# Designing a minibinder against an OsmC family protein

Our target was an OsmC family protein from the Terrabacteria group, possibly a single domain of it. Its binding site offered the edge of a β-strand, flanked by helices and a loop. Every structure and binding outcome here was predicted by computer, and none came from an experiment.

The target sequence: MPPSVGGTGSSPSPGWLFRAALASCDATLIAMRAAVQGIQLSRLEVAVDSESDDRGILGLDDGVPAGPLRIRVRVRLASSDATESELRKIVDWGDRHCPVSDAARRSIETTVDVETGSG

The starting binder, 74 residues long: GPIIRRERVLVRLLSPDEVPDLDPNAIAYFAIEKDGEVLFVLILRYTGDPNIIEAEIQQADDPSVPWRSLIRLN

The two are predicted to dock like this:
Amino acid sequence: MPPSVGGTGSSPSPGWLFRAALASCDATLIAMRAAVQGIQLSRLEVAVDSESDDRGILGLDDGVPAGPLRIRVRVRLASSDATESELRKIVDWGDRHCPVSDAARRSIETTVDVETGSG
Amino acid sequence: GPIIRRERVLVRLLSPDEVPDLDPNAIAYFAIEKDGEVLFVLILRYTGDPNIIEAEIQQADDPSVPWRSLIRLN
């Protein structure tokens, strides 16, 4: 994670990849839903913003989570083929059926299996 | 005290005039951006099966080595 922990260089970081997965998954599901309904989008932008406290990932305070404190997804879209109400329903459907968005909102049981070696 | 960090990713649908050699089977081309720079292009395509689309990710600076996967629709 260059340069420090947050990574301000041009290279993607793991956090950037997580946000990119969320933004692209939402964009994908929205575009696919519009296409199924025969609605052509002239604009679609999905921005994912996150806020975190680096004390968590740095281990400086065990009370601070390592992951984001909050995430905001903002969608801008336009179509001459659909009303505002229809476009809002397309976005809602896409976000609700996006696996990444769903996973980000639920507490998912996970386990870590470890295999080690002496080298 | 707190060490607050704020980060953004933007995914933007490309218009047809932004895509040379537009694929007629493409549903959408997306730019995936970091700090105003396009790092990847995501392409969604029909596959001939109405329940499956192909997703292709290209690096913006080396599109000759893409990643492809299939997405099952219900």

The binder's first strand paired with the target's edge strand, from target Leu44 to Ser52. Binder Val9 and Val11 faced a target helix, while binder Arg5, Arg6, Glu7 and Arg8 formed salt bridges. From the second strand, binder Phe30 rested against target Ala27 and Leu44.

Each design added binder mutations to the current lead, meaning the best design so far, and was compared with it.

## The paired strand and its neighboring helix

We began with Val9→Phe, Phe30→Leu and Glu33→Tyr, which ranked far worse than the start. Binder Phe9 kept its backbone hydrogen bond and reached target Ala23, while binder Leu30 lost touch with target Leu44. Crowding at one position and underfilling at the other were both plausible causes.

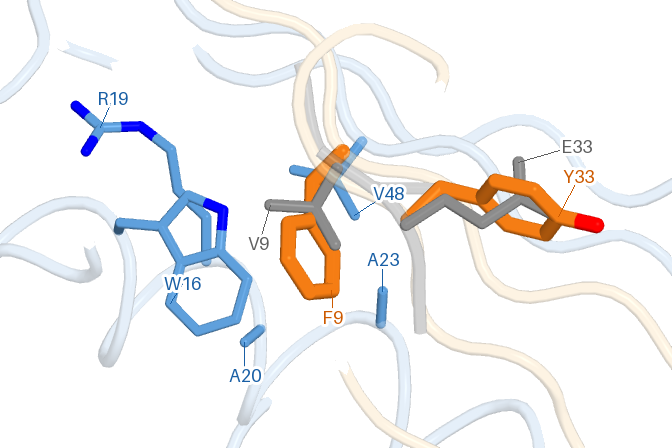
Val9→Phe and Glu33→Tyr are shown with target Trp16, Arg19 and Ala23, with old side chains gray, new ones orange and target residues blue. Throughout, dashed lines are the polar contacts of just the one model drawn; the discussion ignores those that don't recur across predictions.

Next, Glu7→Ala, Arg8→Met and Tyr46→Gln were predicted to be tolerated, leaving the lead unchanged. The salt bridges to target Arg19 and Asp49 disappeared, but the new side chains still touched those residues, and the backbone bond to target Ser50 survived. Those charge pairs appeared dispensable.

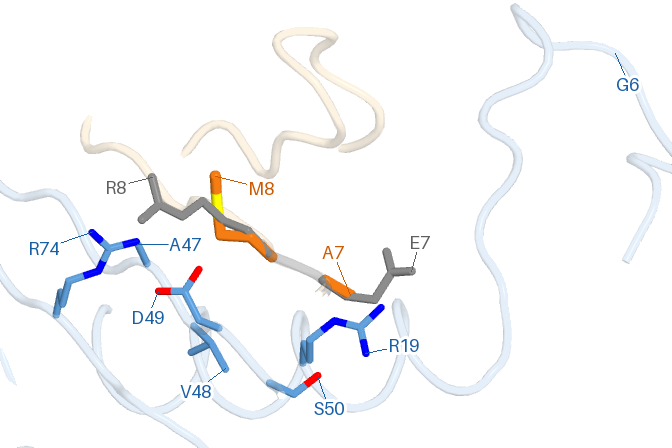
Arg8→Met and Glu7→Ala are shown with target Arg19, Asp49 and Ser50.

With Gly1→Val, Arg8→His and Ile32→Met, the ranking stayed about the same. Binder His8 hydrogen-bonded to target Asp49 in place of the salt bridge, and binder Met32 reached target Ser24, while a bond to target Arg55 was lost. The trade brought no evident advantage and was not kept.

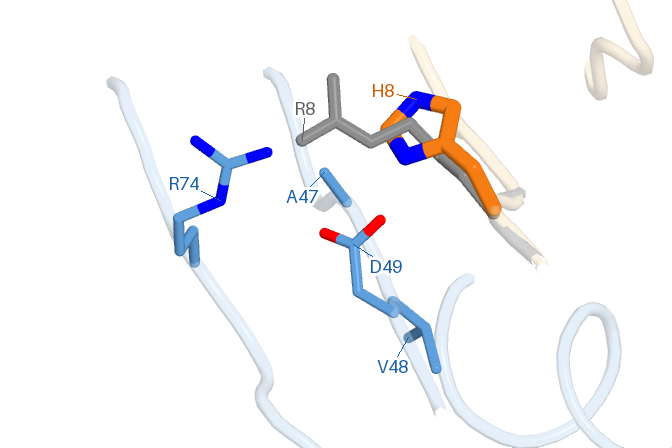
Arg8→His is shown with target Asp49 and Arg74.

Ile3→Leu, Val11→Pro and Glu33→Ile were computed to be strongly unfavorable. No reliable bound arrangement emerged, so there were no new contacts to inspect. Binder Val11 had paired with the backbone of target Val46, and proline, which lacks an amide hydrogen and distorts strands, was the likeliest culprit.

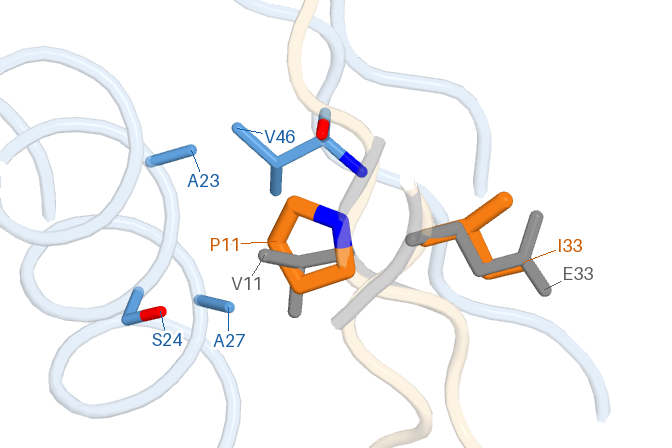
Val11→Pro and Glu33→Ile appear with target Ala23, Ser24 and Val46.

Glu7→Trp, Arg8→Asp and Ile53→Leu left the modelled interaction about as strong as before, and the start remained the lead. Binder Trp7 now lay against target Asp49, while binder Asp8 formed a salt bridge with target Arg19. This exchange of partners suggested that the early part of the strand could shift at little cost.

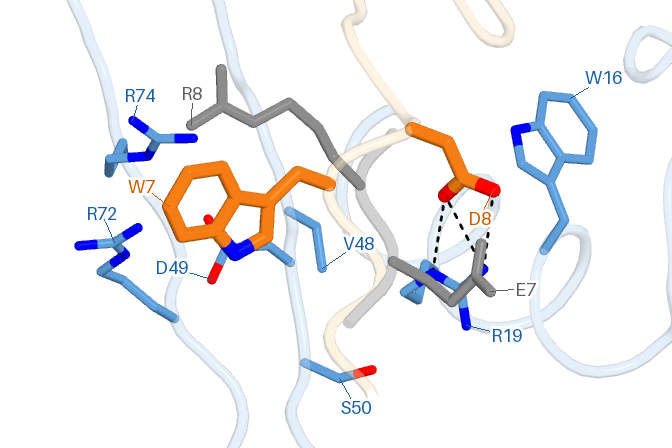
Arg8→Asp and Glu7→Trp appear with target Trp16, Arg19 and Asp49.

## Around target Trp16

Arg5→Met, Phe30→Thr and Phe40→Thr were predicted to weaken binding. Binder Met5 gave up the salt bridge to target Asp54, and neither threonine held a lasting contact. The rings they replaced had covered target Ala27, Leu44, Pro12 and Trp16, so lost hydrophobic burial was a reasonable explanation.

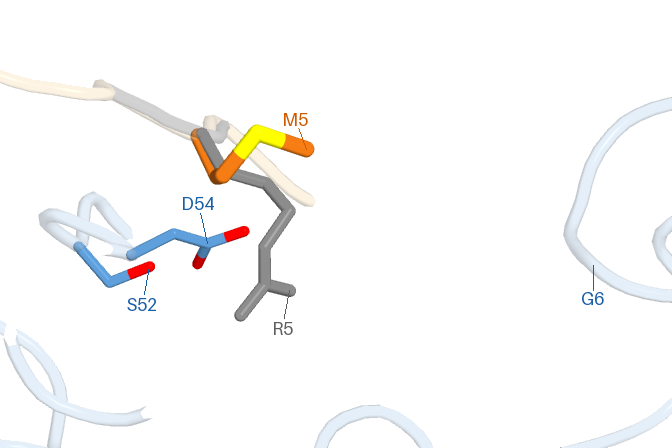
Arg5→Met is shown with target Ser52 and Asp54.

Arg5→Met returned alongside Glu33→Asp and Leu39→Gln, in a design that ranked level with the current lead without replacing it. The same salt bridge vanished, and binder Gln39 kept target Trp16 but let go of Pro12. That pointed to the missing phenylalanines as the previous design's problem.

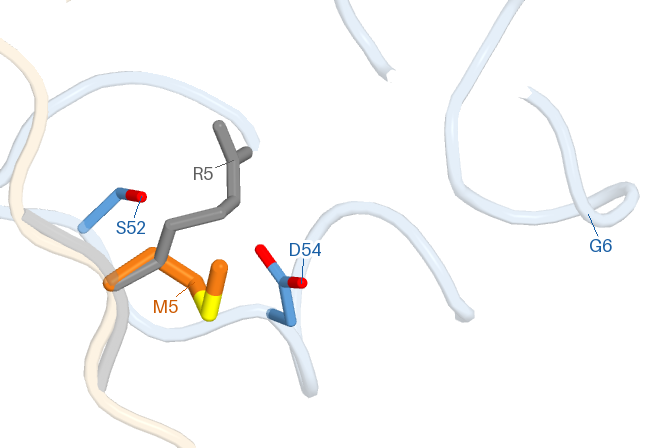
Arg5→Met appears beside target Gly6, Ser52 and Asp54.

Leu10→Met, Leu39→Ile and Leu73→Tyr were computed to be neutral and were set aside. Binder Met10 added contact with target Glu45, binder Ile39 lost target Pro12, and binder Tyr73 stayed on target Met32. These positions seemed to accept several shapes.

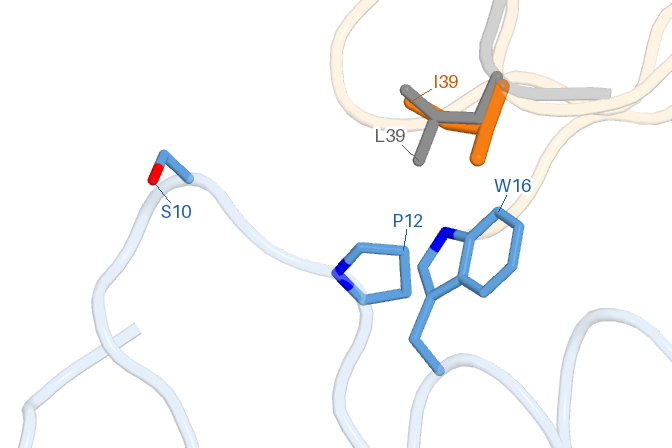
Leu39→Ile is shown with target Ser10, Pro12 and Trp16.

Val9→Ala, Glu37→Val and Val38→Ala were predicted to strengthen binding, and all three entered the current lead. Binder Ala9 retained valine's contacts with target Trp16, Arg19 and Ala20 and its backbone bond to target Val48. Binder Glu33 and Lys34 gained hydrogen bonds to target Trp16 and Ser11, respectively. Perhaps the smaller side chain let the sheet settle closer. Binder positions 37 and 38 made no lasting target contact, although their mutations could have contributed indirectly.

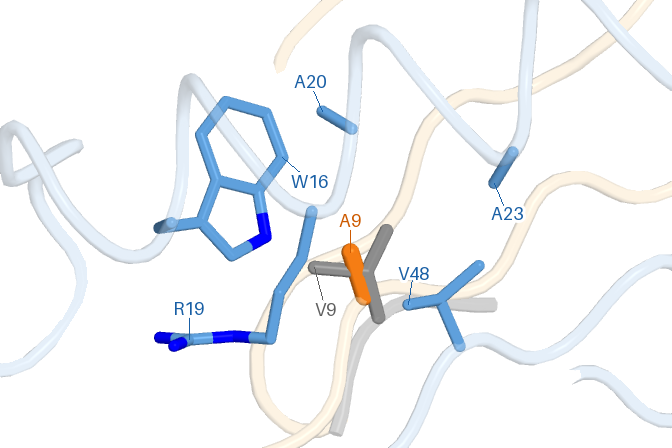
Val9→Ala is shown with target Trp16, Arg19, Ala20 and Val48.

## Along the helix face

Arg8→Asn, Val11→Tyr and Tyr46→Phe ranked far worse than this new lead. The binder could not be placed on the target with confidence. Its Val11 had nestled against target Ala23, Ser24 and Ala27, where a tyrosine ring probably could not fit without prying the paired strands apart.

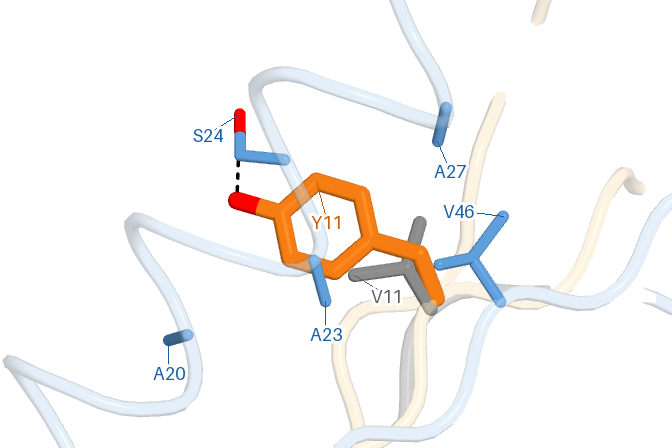
Val11→Tyr appears with target Ala23, Ser24, Ala27 and Val46.

For Arg8→Gln, Leu10→Phe and Leu73→Ile, predicted binding was essentially unchanged, and the lead stayed. Binder Gln8 replaced the salt bridge to target Asp49 with a hydrogen bond, and binder Phe10 spread onto target Glu45. Once again, position 8 seemed able to do without a charge.

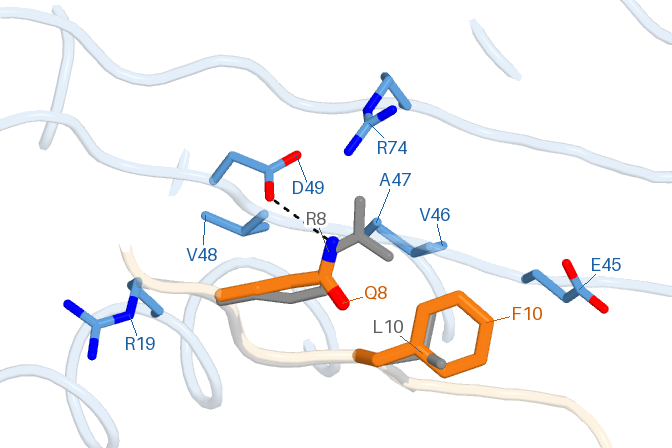
Arg8→Gln and Leu10→Phe appear with target Glu45, Ala47 and Asp49.

Arg12→Leu, Ala28→Ile and Phe30→Tyr were predicted to be damaging. Binder Leu12 stayed on target Glu45, and binder Ile28 pressed against target Ala31. Binder Tyr30 made hydrogen bonds to target Ser24 and Thr28 but left target Ala31 and Leu44. A buried hydroxyl must shed its water, and the new bonds may not have repaid both that cost and the lost nonpolar contact.

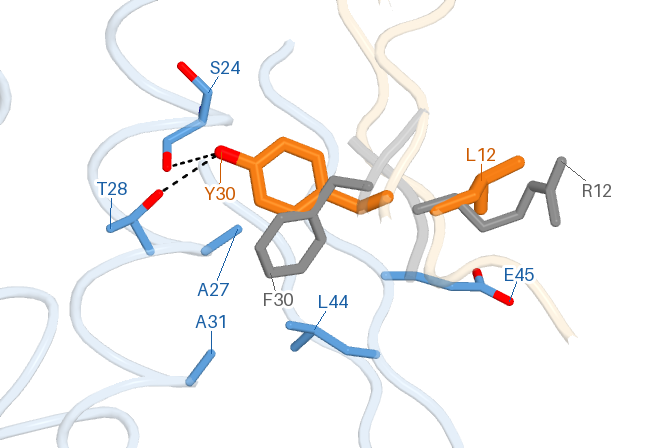
Phe30→Tyr and Arg12→Leu are shown with target Ser24, Thr28, Leu44 and Glu45.

With Glu7→His, Arg8→Tyr and Val11→Ile, the modelled interaction got weaker. The salt bridges to target Arg19 and Asp49 went, but that loss had been tolerated earlier, and binder Ile11 kept all of valine's partners. The contacts gave no clear explanation, though isoleucine may have been too bulky.

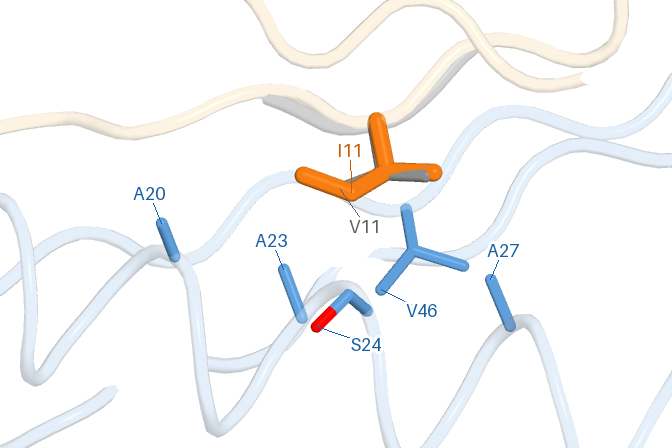
Val11→Ile is shown with target Ala23, Ser24, Ala27 and Val46.

Gly1→Tyr, Arg5→His and Ala9→Leu were computed to be unfavorable. Binder His5 lost target Asp54. Binder Leu9 touched the same residues as alanine had, but the bond between binder Glu33 and target Trp16 disappeared. As with phenylalanine, extra bulk at position 9 may have held the sheet away from the helix.

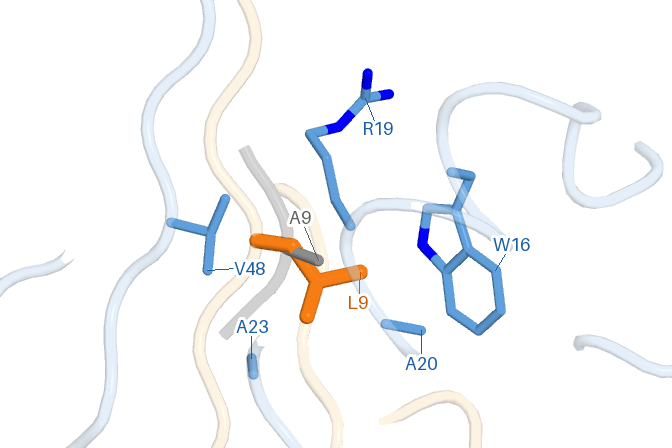
Ala9→Leu appears with target Trp16, Arg19 and Ala20.

The design carrying Arg8→Ala, Ile27→Pro and Phe30→His ranked worse. Binder Ala8 lost the salt bridge to target Asp49, while binder His30 abandoned target Ala27 and Ala31 and only grazed target Leu44. A smaller, more polar ring probably suited this patch poorly, although proline could also have disturbed the binder's second strand.

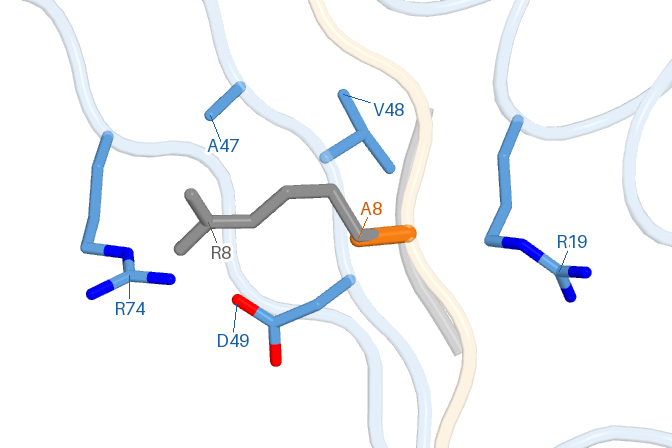
Arg8→Ala appears with target Ala47, Asp49 and Arg74.

## The target loop and the charged rim

Pro20→Glu, Glu33→Ile and Pro66→Ser were predicted to be advantageous and were carried into the current lead. Binder Glu20 and Ser66 had no persistent target partner, and binder Ile33 only brushed target Trp16, losing the hydrogen bond there. Its neighbor Lys34 gained contact with target Pro12. These contacts did little to explain the gain; isoleucine's preference for β-strands may have helped support the sheet.

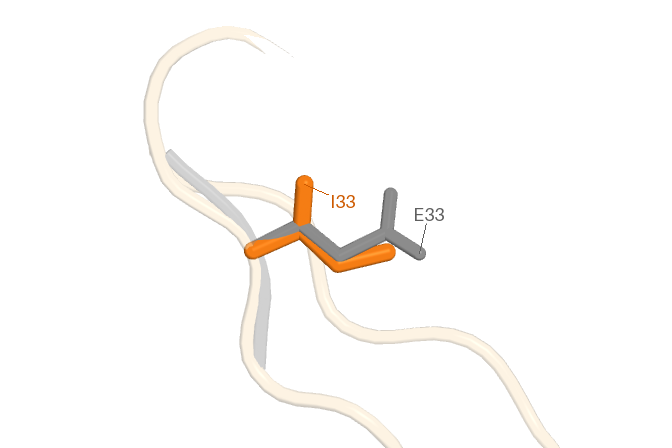
Glu33→Ile is shown with no target residue near enough to draw.

Arg5→His, Glu7→Ala and Leu10→Val ranked about the same as that lead and were not adopted. The salt bridges to target Asp54 and Arg19 were lost, while the backbone bonds to target Ser52 and Ser50 held. Strand pairing again seemed to matter more than these charges.

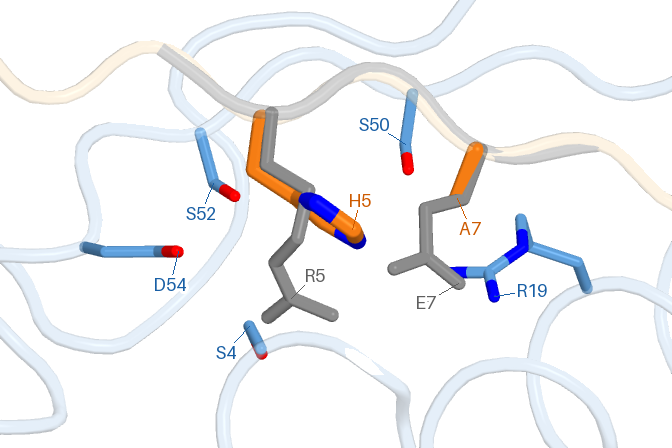
Arg5→His and Glu7→Ala are shown with target Arg19, Ser50, Ser52 and Asp54.

Arg8→Lys, Lys34→Tyr and Ile53→Leu were predicted to weaken binding. Binder Tyr34 kept lysine's contacts and added a hydrogen bond to target Ser10, and binder Leu53 stayed on target Met32. Binder Lys8, however, lost target Ala47 and Asp49 while remaining near target Arg74. Repulsion without a compensating salt bridge was a possible cause.

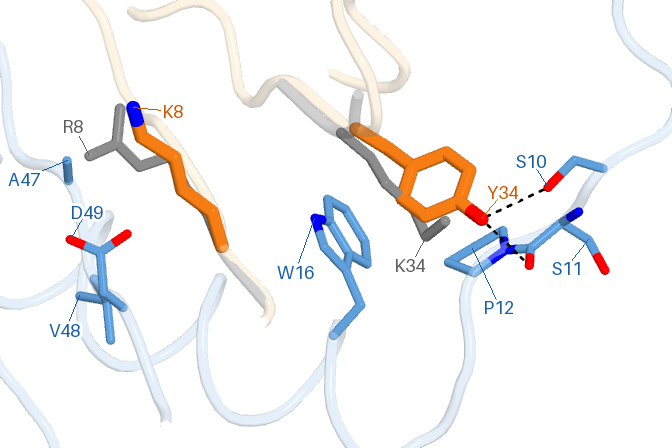
Lys34→Tyr and Arg8→Lys appear with target Ser10, Pro12, Trp16 and Asp49.

With Pro2→Glu, Arg8→Lys and Leu10→Thr, the modelled interaction became weaker. Binder Glu2 lost proline's contact with target Arg55, while binder Thr10 touched target Glu45 and Ala47. Binder Lys8 again sat near target Arg74 with no salt bridge, which supported the repulsion idea without isolating it.

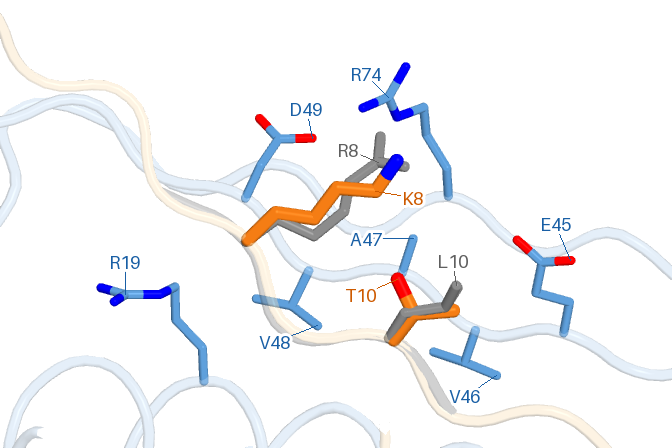
Arg8→Lys and Leu10→Thr appear with target Glu45, Ala47, Asp49 and Arg74.

## The whole interface

The best design overall combined Val9→Ala, Glu37→Val and Val38→Ala with Pro20→Glu, Glu33→Ile and Pro66→Ser. It ranked better than the start, and its interface was predicted with confidence.

Its sequence: GPIIRRERALVRLLSPDEVEDLDPNAIAYFAIIKDGVALFVLILRYTGDPNIIEAEIQQADDPSVSWRSLIRLN

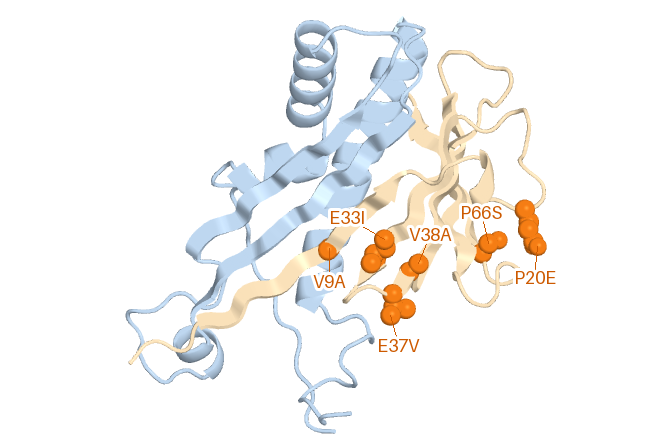
The final complex is shown with the target pale blue, the binder pale orange and side chains that differ from the start as orange spheres.

So what did this target want? Mutations always came in groups, which made each lesson an inference. The predictions favored an unbroken binder strand paired with the target's edge, presenting small side chains to the helix: alanine at position 9 and valine at 11. They also favored phenylalanine at binder position 30, over target Ala27, Ala31 and Leu44, since every design that replaced it ranked worse. Around target Trp16, the best design kept binder Lys34 and the hydrophobic Ile32, Leu39 and Phe40.

The predictions were more permissive at binder positions 5, 7, 8 and 10, where salt bridges or particular shapes could often be exchanged. They argued against proline in the contacting strands, added bulk at 9 or 11, smaller or more polar residues at 30, and a positive charge at 8 left unpaired beside target Arg74.